Mutating a nanobody against a phage integrase domain

The target is a bacterial phage integrase N-terminal SAM-like domain-containing protein, possibly just one domain of it.

Target sequence: MTSLRQQMTDEMQLRGLASRTQQSYLNAVRQLAEYYHKPPDQISEEELRAYFLHLMKEKQLSPSSCRVAHYAIRFLYVHTLGQRWPDGLVVRPQMSIYTL

Starting nanobody, numbered sequentially along the chain: QVQLQESGGGLVQAGGSLRLSCAASGSISSITRMGWYRQAPGKEREFVATIDSNGGINYADSVKGRFTISRDNAKNTVYLQMNSLKPEDTAVYYCAVLVLVGGSPWDLALYWGQGTQVTVSS

Predicted complex (target, then binder):
């Protein structure tokens, strides 16, 4: 038996993530679970979309903080649980791209 | 402690079907998700299918339309109906169960079965 938190930590260590990044990722997943009062693996695509909008619009987190939350939650789903990340769930606080 | 017992593996011809079962027993307070993963020789363990306690279902793209996951909540048992089997489905199939073990929704324990061999011959 291994806690989901520990399994996520093991995956992050195997991929060489820095200790501070590991702490930030675990904290981001914890905050998601607390926001919905749900285990993070039971949060729907629709709820995830609403959560990312909440972080941007209501909490007004910086683009970098929103990216950390996005990557942390994606890491849980894709690398820890082995699930595919929904194609329509994109967080892009990106600068504009111009075309010549 | 939670114990998982898989059954239903075996040898089958391509195009055939198998049904896997996984029964959870022991000190289970709240199962949030049950699922199946598989590992072929020389490859990493990969996701196959999950079902959560609300009936939400996810499949890997490689098995959609061929595999069906279901759950009997009263028995804490998950099933995987595997149809139209292909040689590339050959793997050890592992049952996985996620259990809420604390007061925080992040206090989750992950349990793995011992695995059951599925071999699909051409």
């Amino acid at each position: 038996m291994t806690s989901l938190r520990q399994q996520m930590t093991d995956e992050m260590q195997l991929r060489g993530l820095a200790s501070r990044t590991q702490q930030s990722y675990l904290n981001a997943v914890r905050q998601l679970a607390e926001y919905y009062h749900k285990p993070p693996d039971q949060i729907s695509e629709e709820e995830l979309r609403a959560y990312f909008l909440h972080l941007m619009k209501e909490k007004q987190l910086s683009p970098s903080s929103c990216r950390v939350a996005h990557y942390a939650i994606r890491f849980l789903y894709v690398h820890t649980l082995g699930q595919r990340w929904p194609d329509g769930l994109v967080v892009r606080p990106q600068m504009s791209i111009y075309t010549l | 402690q939670v114990q998982l017992q898989e059954s239903g593996g075996g040898l089958v011809q391509a195009g055939g079907s198998l049904r896997l079962s996984c029964a959870a027993s022991g000190s289970i307070s709240s199962i949030t998700r049950m699922g199946w993963y598989r590992q072929a020789p020389g490859k990493e363990r990969e996701f196959v299918a999950t079902i959560d306690s609300n009936g939400g279902i996810n499949y890997a793209d490689s098995v959609k339309g061929r595999f069906t996951i279901s759950r009997d909540n009263a028995k804490n048992t998950v099933y995987l109906q595997m149809n139209s089997l292909k040689p590339e489905d050959t793997a050890v199939y592992y049952c996985a169960v996620l259990v809420l073990v604390g007061g925080s929704p992040w206090d989750l324990a992950l349990y793995w079965g011992q695995g059951t061999q599925v071999t699909v011959s051409s």

All structures and changes in binding described here are computed predictions, not measurements.

The first design carries Pro105Glu in the nanobody's CDR3, and predicted binding is much weaker. The proline rests against the target's Ala33, His37, Lys38 and Pro39, whereas the glutamate variant cannot be placed reliably. A flexible, charged side chain probably substitutes poorly for the ring, even beside a lysine. The starting nanobody remains the running best.

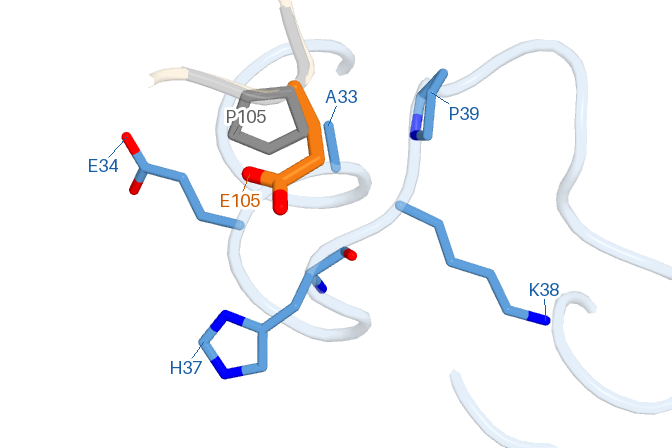
Pro105Glu near the target's Ala33, His37, Lys38 and Pro39, with the old side chain gray, the new one orange and target residues blue. Dashes in these pictures mark polar contacts in a single prediction; the description keeps to bonds found in a majority of the models.

With Pro105Tyr instead, predicted binding is stronger. Tyrosine keeps the contacts with the target's His37, Lys38 and Pro39 and adds a hydrogen bond to the His37 backbone. The neighboring nanobody residue, Trp106, also gains contact with the target's Met8 and Leu76. A broad ring with a polar tip seems to suit this surface, and the design becomes the running best.

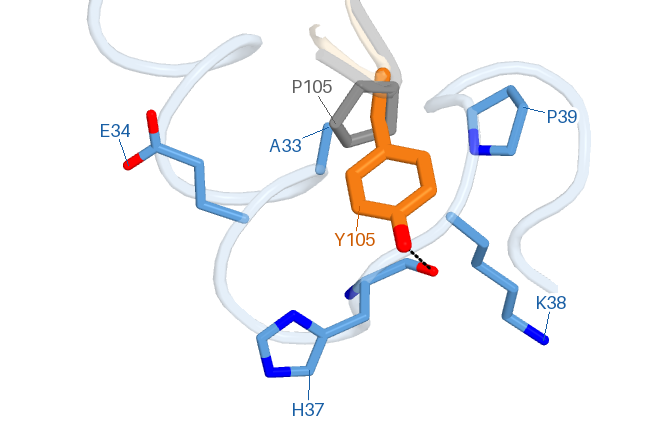
Pro105Tyr beside the target's Ala33, His37, Lys38 and Pro39.

Asn58Tyr, in CDR2, has a positive predicted effect. The asparagine's hydrogen bond to the target's Gln83 gives way to packing by the tyrosine, while the nanobody's Arg33 forms its own hydrogen bond to Gln83. The gain may come from giving that glutamine both a ring to lie against and a polar partner. Tyr58 joins Tyr105 in the running best.

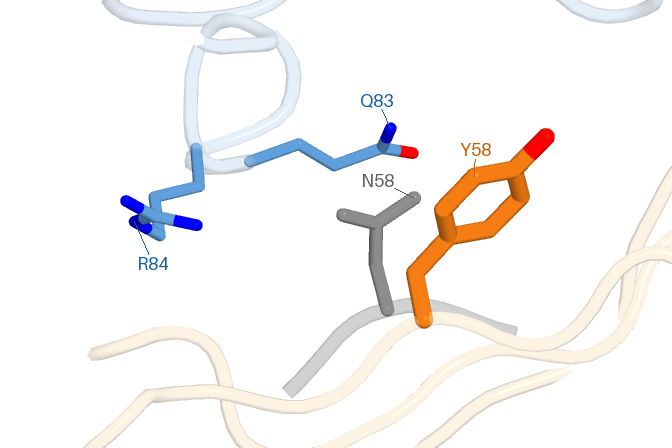
Asn58Tyr with the target's Gln83 and Arg84.

Trp106Phe, in CDR3, makes predicted binding much weaker. The tryptophan nestles among the target's Leu4, Arg5, Met8, Val29, Arg30, Pro40 and Leu76, with its backbone hydrogen-bonded to Arg5. With phenylalanine, the binding arrangement is uncertain. The smaller ring probably underfills this largely nonpolar pocket, and it lacks tryptophan's hydrogen-bond donor. Trp106 stays.

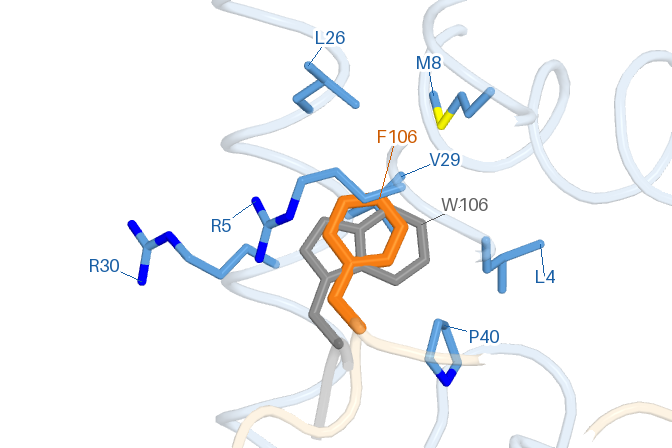
Trp106Phe among the target's Leu4, Arg5, Met8, Leu26, Val29, Arg30 and Pro40.

For Tyr105Asn, the predicted effect is strongly negative. No dependable model emerges to compare with tyrosine's hold on the target's His37, Lys38 and Pro39. Asparagine can form hydrogen bonds, but it likely offers too little reach and nonpolar surface. The running best is unchanged.

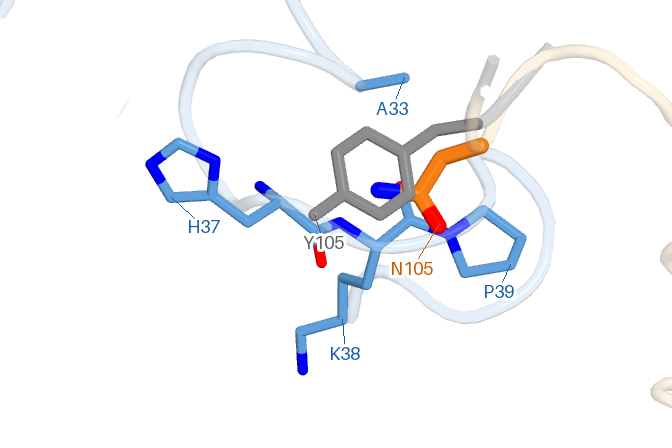
Tyr105Asn near the target's Ala33, His37, Lys38 and Pro39.

The next design combines Tyr105Leu and Trp106Arg, and predicted binding is far weaker. Both aromatic side chains are gone, and the nanobody's placement is unclear. Leucine cannot supply a side-chain hydrogen bond to the target's His37, and arginine would bring positive charge near the target's Arg5 and Arg30. Either could hurt, and neither is kept.

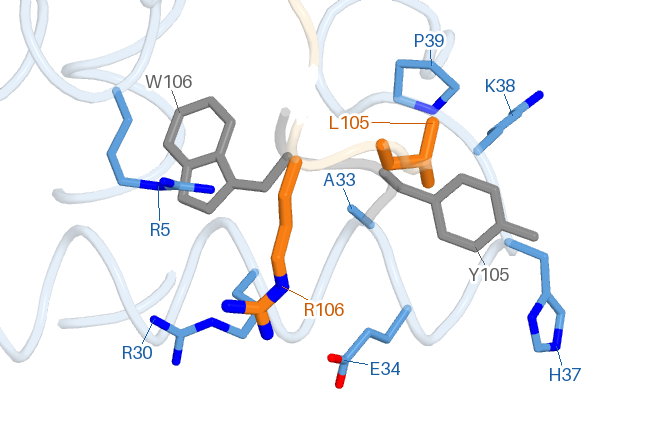
Tyr105Leu and Trp106Arg laid onto the earlier design's pose, near the target's Arg5, Arg30, His37, Lys38 and Pro39.

Leu108Phe, further along CDR3, has a large negative predicted effect. The leucine fits against the target's Leu4, Pro39 and Pro40, and its backbone hydrogen-bonds to that of Leu4. The variant yields no trustworthy complex, but a rigid, bulkier ring could crowd the site and disturb this backbone pairing. Leu108 is retained.

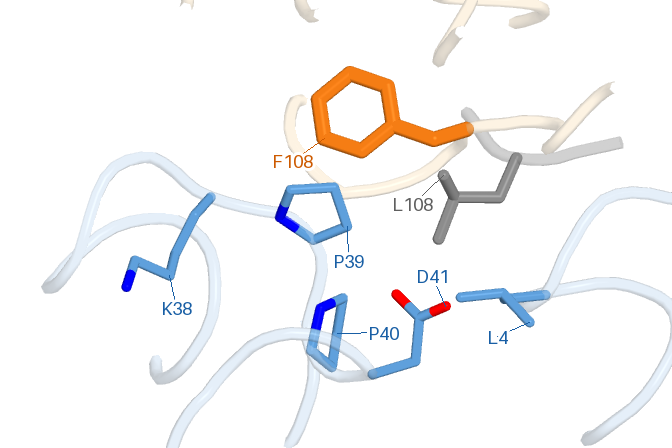
Leu108Phe beside the target's Leu4, Pro39, Pro40 and Asp41.

Predicted binding also becomes much weaker with Leu98Phe, near the start of CDR3. Leucine contacts the target's Leu4 and Asp41, while the phenylalanine design has no well-defined position on the target. There may be too little room for a ring, and the mutation is dropped.

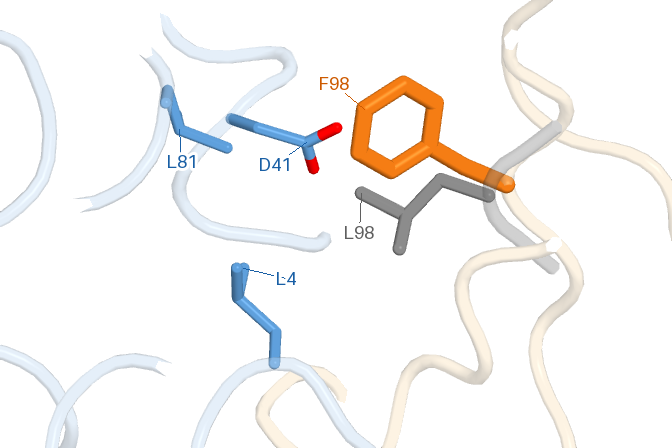
Leu98Phe near the target's Leu4, Asp41 and Leu81.

Pairing Arg33Leu in CDR1 with Leu98Asp gives a strongly negative predicted effect. The arginine forms a salt bridge with the target's Asp41 and hydrogen-bonds to the Asp41 backbone and to Gln83, none of which a leucine side chain can do. Aspartate at 98 would also set a like charge beside Asp41. The modelled complex is unreliable and the two effects cannot be separated, so these explanations are tentative. Both mutations are discarded.

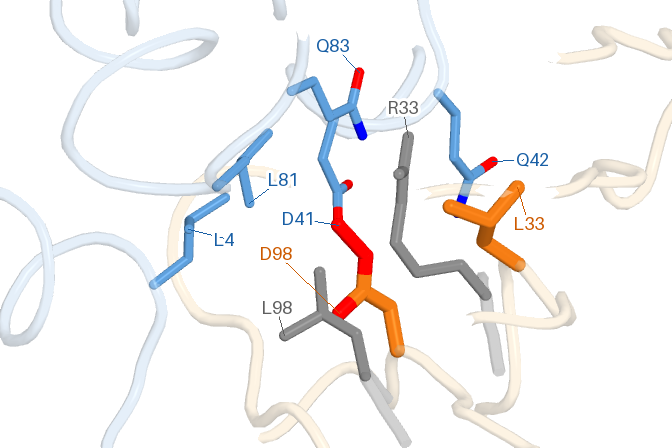
Arg33Leu and Leu98Asp with the target's Leu4, Asp41, Gln42, Leu81 and Gln83.

Tyr105Ser leaves predicted binding much weaker. Serine still touches the target's Lys38 and Pro39 but loses both the packing and the hydrogen bond with His37. Since proline does better than glutamate, and tyrosine better than asparagine or serine, ring-shaped surface seems to matter more here than polarity alone. Tyr105 stays.

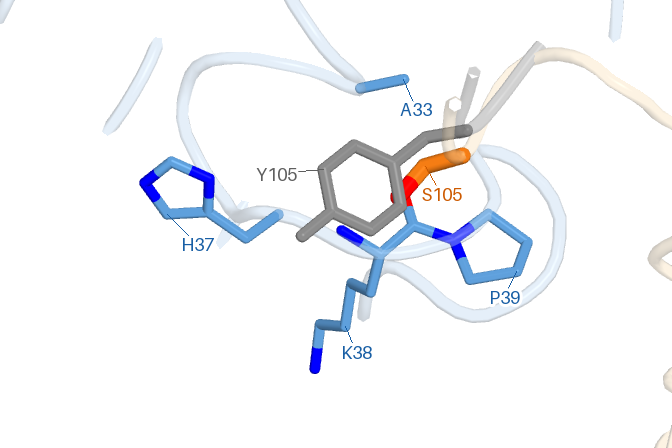
Tyr105Ser near the target's Ala33, His37, Lys38 and Pro39.

The predicted effect of Arg33Asn is large and negative. Asparagine only grazes the target's Asp41, losing arginine's salt bridge and its hydrogen bonds to Asp41 and Gln83. It is presumably too short, as well as uncharged, so the running best keeps Arg33.

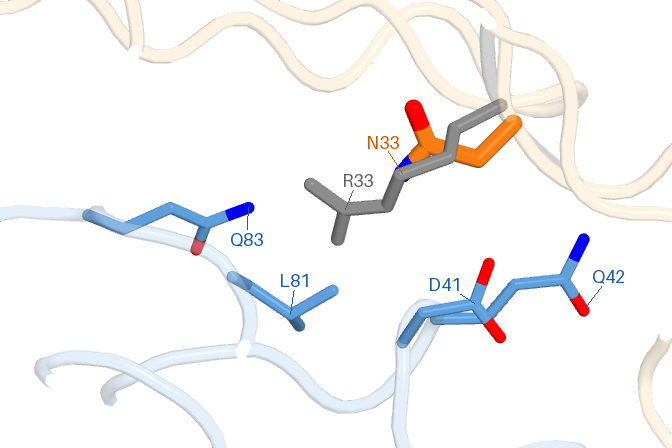
Arg33Asn with the target's Asp41, Gln42, Leu81 and Gln83.

With Leu98Val, predicted binding is much stronger. Valine gives up leucine's contact with the target's Leu4 and only brushes Asp41, and the nanobody's Thr32 loses its backbone hydrogen bond to the target's Gln42. These losses do not explain the gain. A compact side chain may relieve crowding or support the loop's shape, which would also fit the phenylalanine result. Val98 enters the running best.

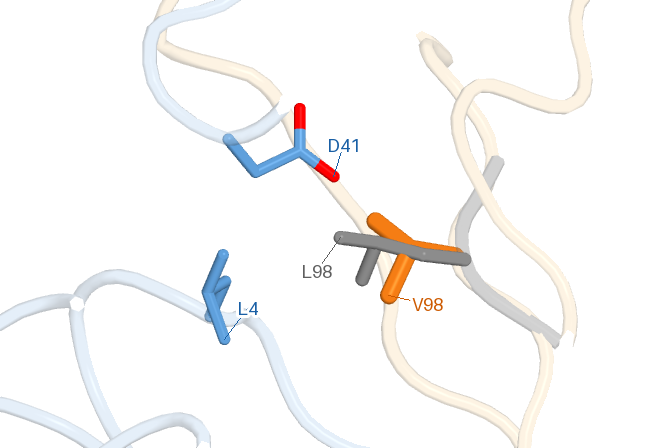
Leu98Val near the target's Leu4 and Asp41.

Ala109Thr, in CDR3, weakens predicted binding. Both side chains lie against the target's Met1, so the contacts offer no clear reason. Threonine's branch might sit awkwardly between the nanobody's Leu108 and Leu110, whose backbones pair with the target's. Ala109 remains.

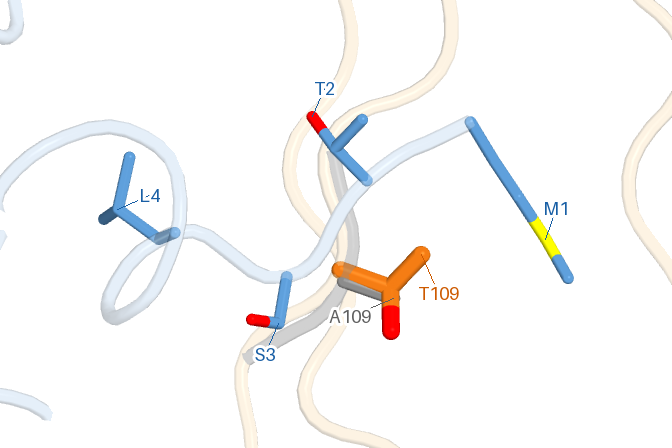
Ala109Thr alongside the target's Met1, Thr2, Ser3 and Leu4.

Together, Asp52Thr and Gly56Leu in CDR2 have a positive predicted effect. Aspartate leans on the target's Gln42, whereas threonine meets Asp41 and Gln42 only lightly. Leucine reaches Gln42 and Ser44, where glycine makes no lasting contact. Elsewhere in the nanobody, Thr32 regains its backbone hydrogen bond to Gln42 and Asn54 settles against that residue, although Leu100 loses contact with the target's Pro39. The added packing could help, as could removing a negative charge near Asp41, but neither mutation is tested alone. Both pass into the running best.

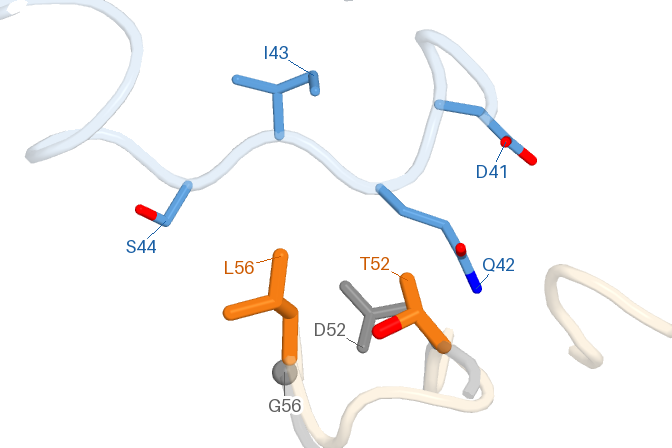
Asp52Thr and Gly56Leu with the target's Asp41, Gln42, Ile43 and Ser44.

A design with Arg33Asn and Tyr58Asn shows far weaker predicted binding. Arginine's bonds to the target's Asp41 and Gln83 vanish, as does tyrosine's packing, leaving Asn33 in faint contact with Asp41 and Asn58 with Gln83. The loss agrees with the earlier single mutations at both positions, and the running best stands.

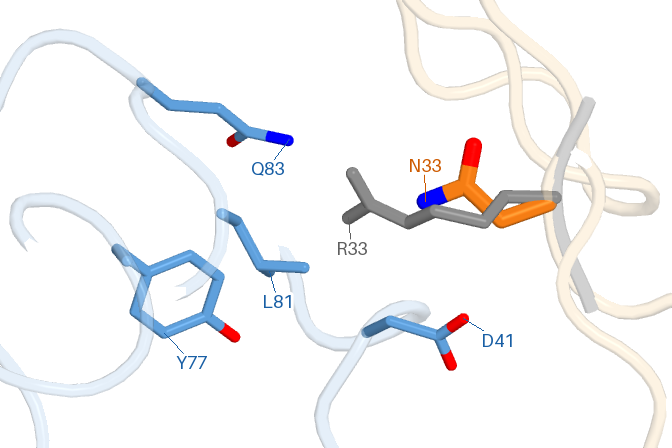
Arg33Asn near the target's Asp41, Tyr77, Leu81 and Gln83.

For Arg33Lys, the predicted effect is strongly negative. Lysine still touches the target's Asp41 and hydrogen-bonds to Gln83, but the salt bridge and the bond to the Asp41 backbone disappear. The nanobody's Leu100 regains contact with the target's Pro39, while Tyr58 loses Gln83 and Trp106 loses a hydrogen bond to the target's Leu26 backbone. Positive charge alone appears insufficient, probably because arginine's flat guanidinium group can serve several partners at once. Arg33 is kept.

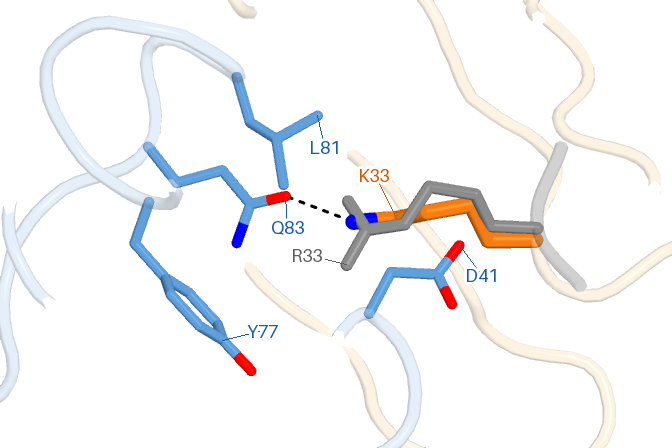
Arg33Lys near the target's Asp41, Tyr77, Leu81 and Gln83.

The best design overall carries Asp52Thr, Gly56Leu, Asn58Tyr, Leu98Val and Pro105Tyr. Its predicted binding is much stronger than the starting nanobody's, and its interface is modelled with confidence.

Final sequence: QVQLQESGGGLVQAGGSLRLSCAASGSISSITRMGWYRQAPGKEREFVATITSNGLIYYADSVKGRFTISRDNAKNTVYLQMNSLKPEDTAVYYCAVVVLVGGSYWDLALYWGQGTQVTVSS

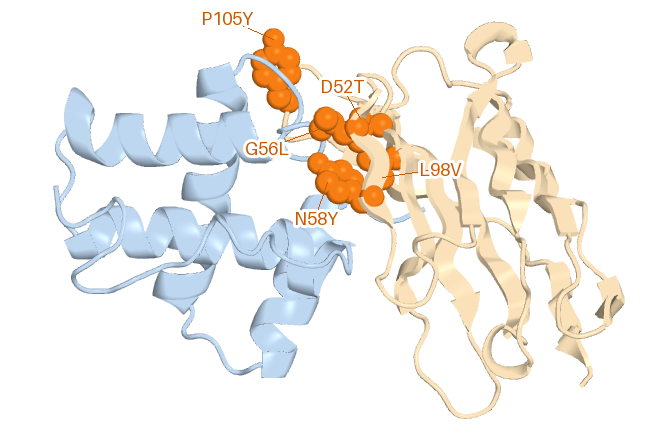
The whole final complex, with the target pale blue, the nanobody pale orange and side chains that differ from the start as orange spheres.

Against this target, the predictions favor a nanobody anchored by Trp106 in the pocket around the target's Leu4, Met8 and Val29, and by Arg33 bridging the target's Asp41 and Gln83. They favor tyrosine at 105 against the target's His37 to Pro39, tyrosine at 58 against Gln83, leucine at 108, and compact nonpolar residues at 98 and 109. Thr52 and Leu56 are favored as a pair around the target's Gln42.

Other modelled contacts persist from start to finish without being tested by mutation. The nanobody's Asp107 and Asp61 form salt bridges with the target's Arg5 and Arg84, its Tyr37 and Phe47 meet the target's Leu81 and Gly82, and the CDR3 backbone pairs with the target's Thr2 and Leu4.

The predictions argue against replacing Arg33 or Trp106, even with similar residues, against small polar or acidic side chains at 105, and against extra bulk at 98, 108 or 109.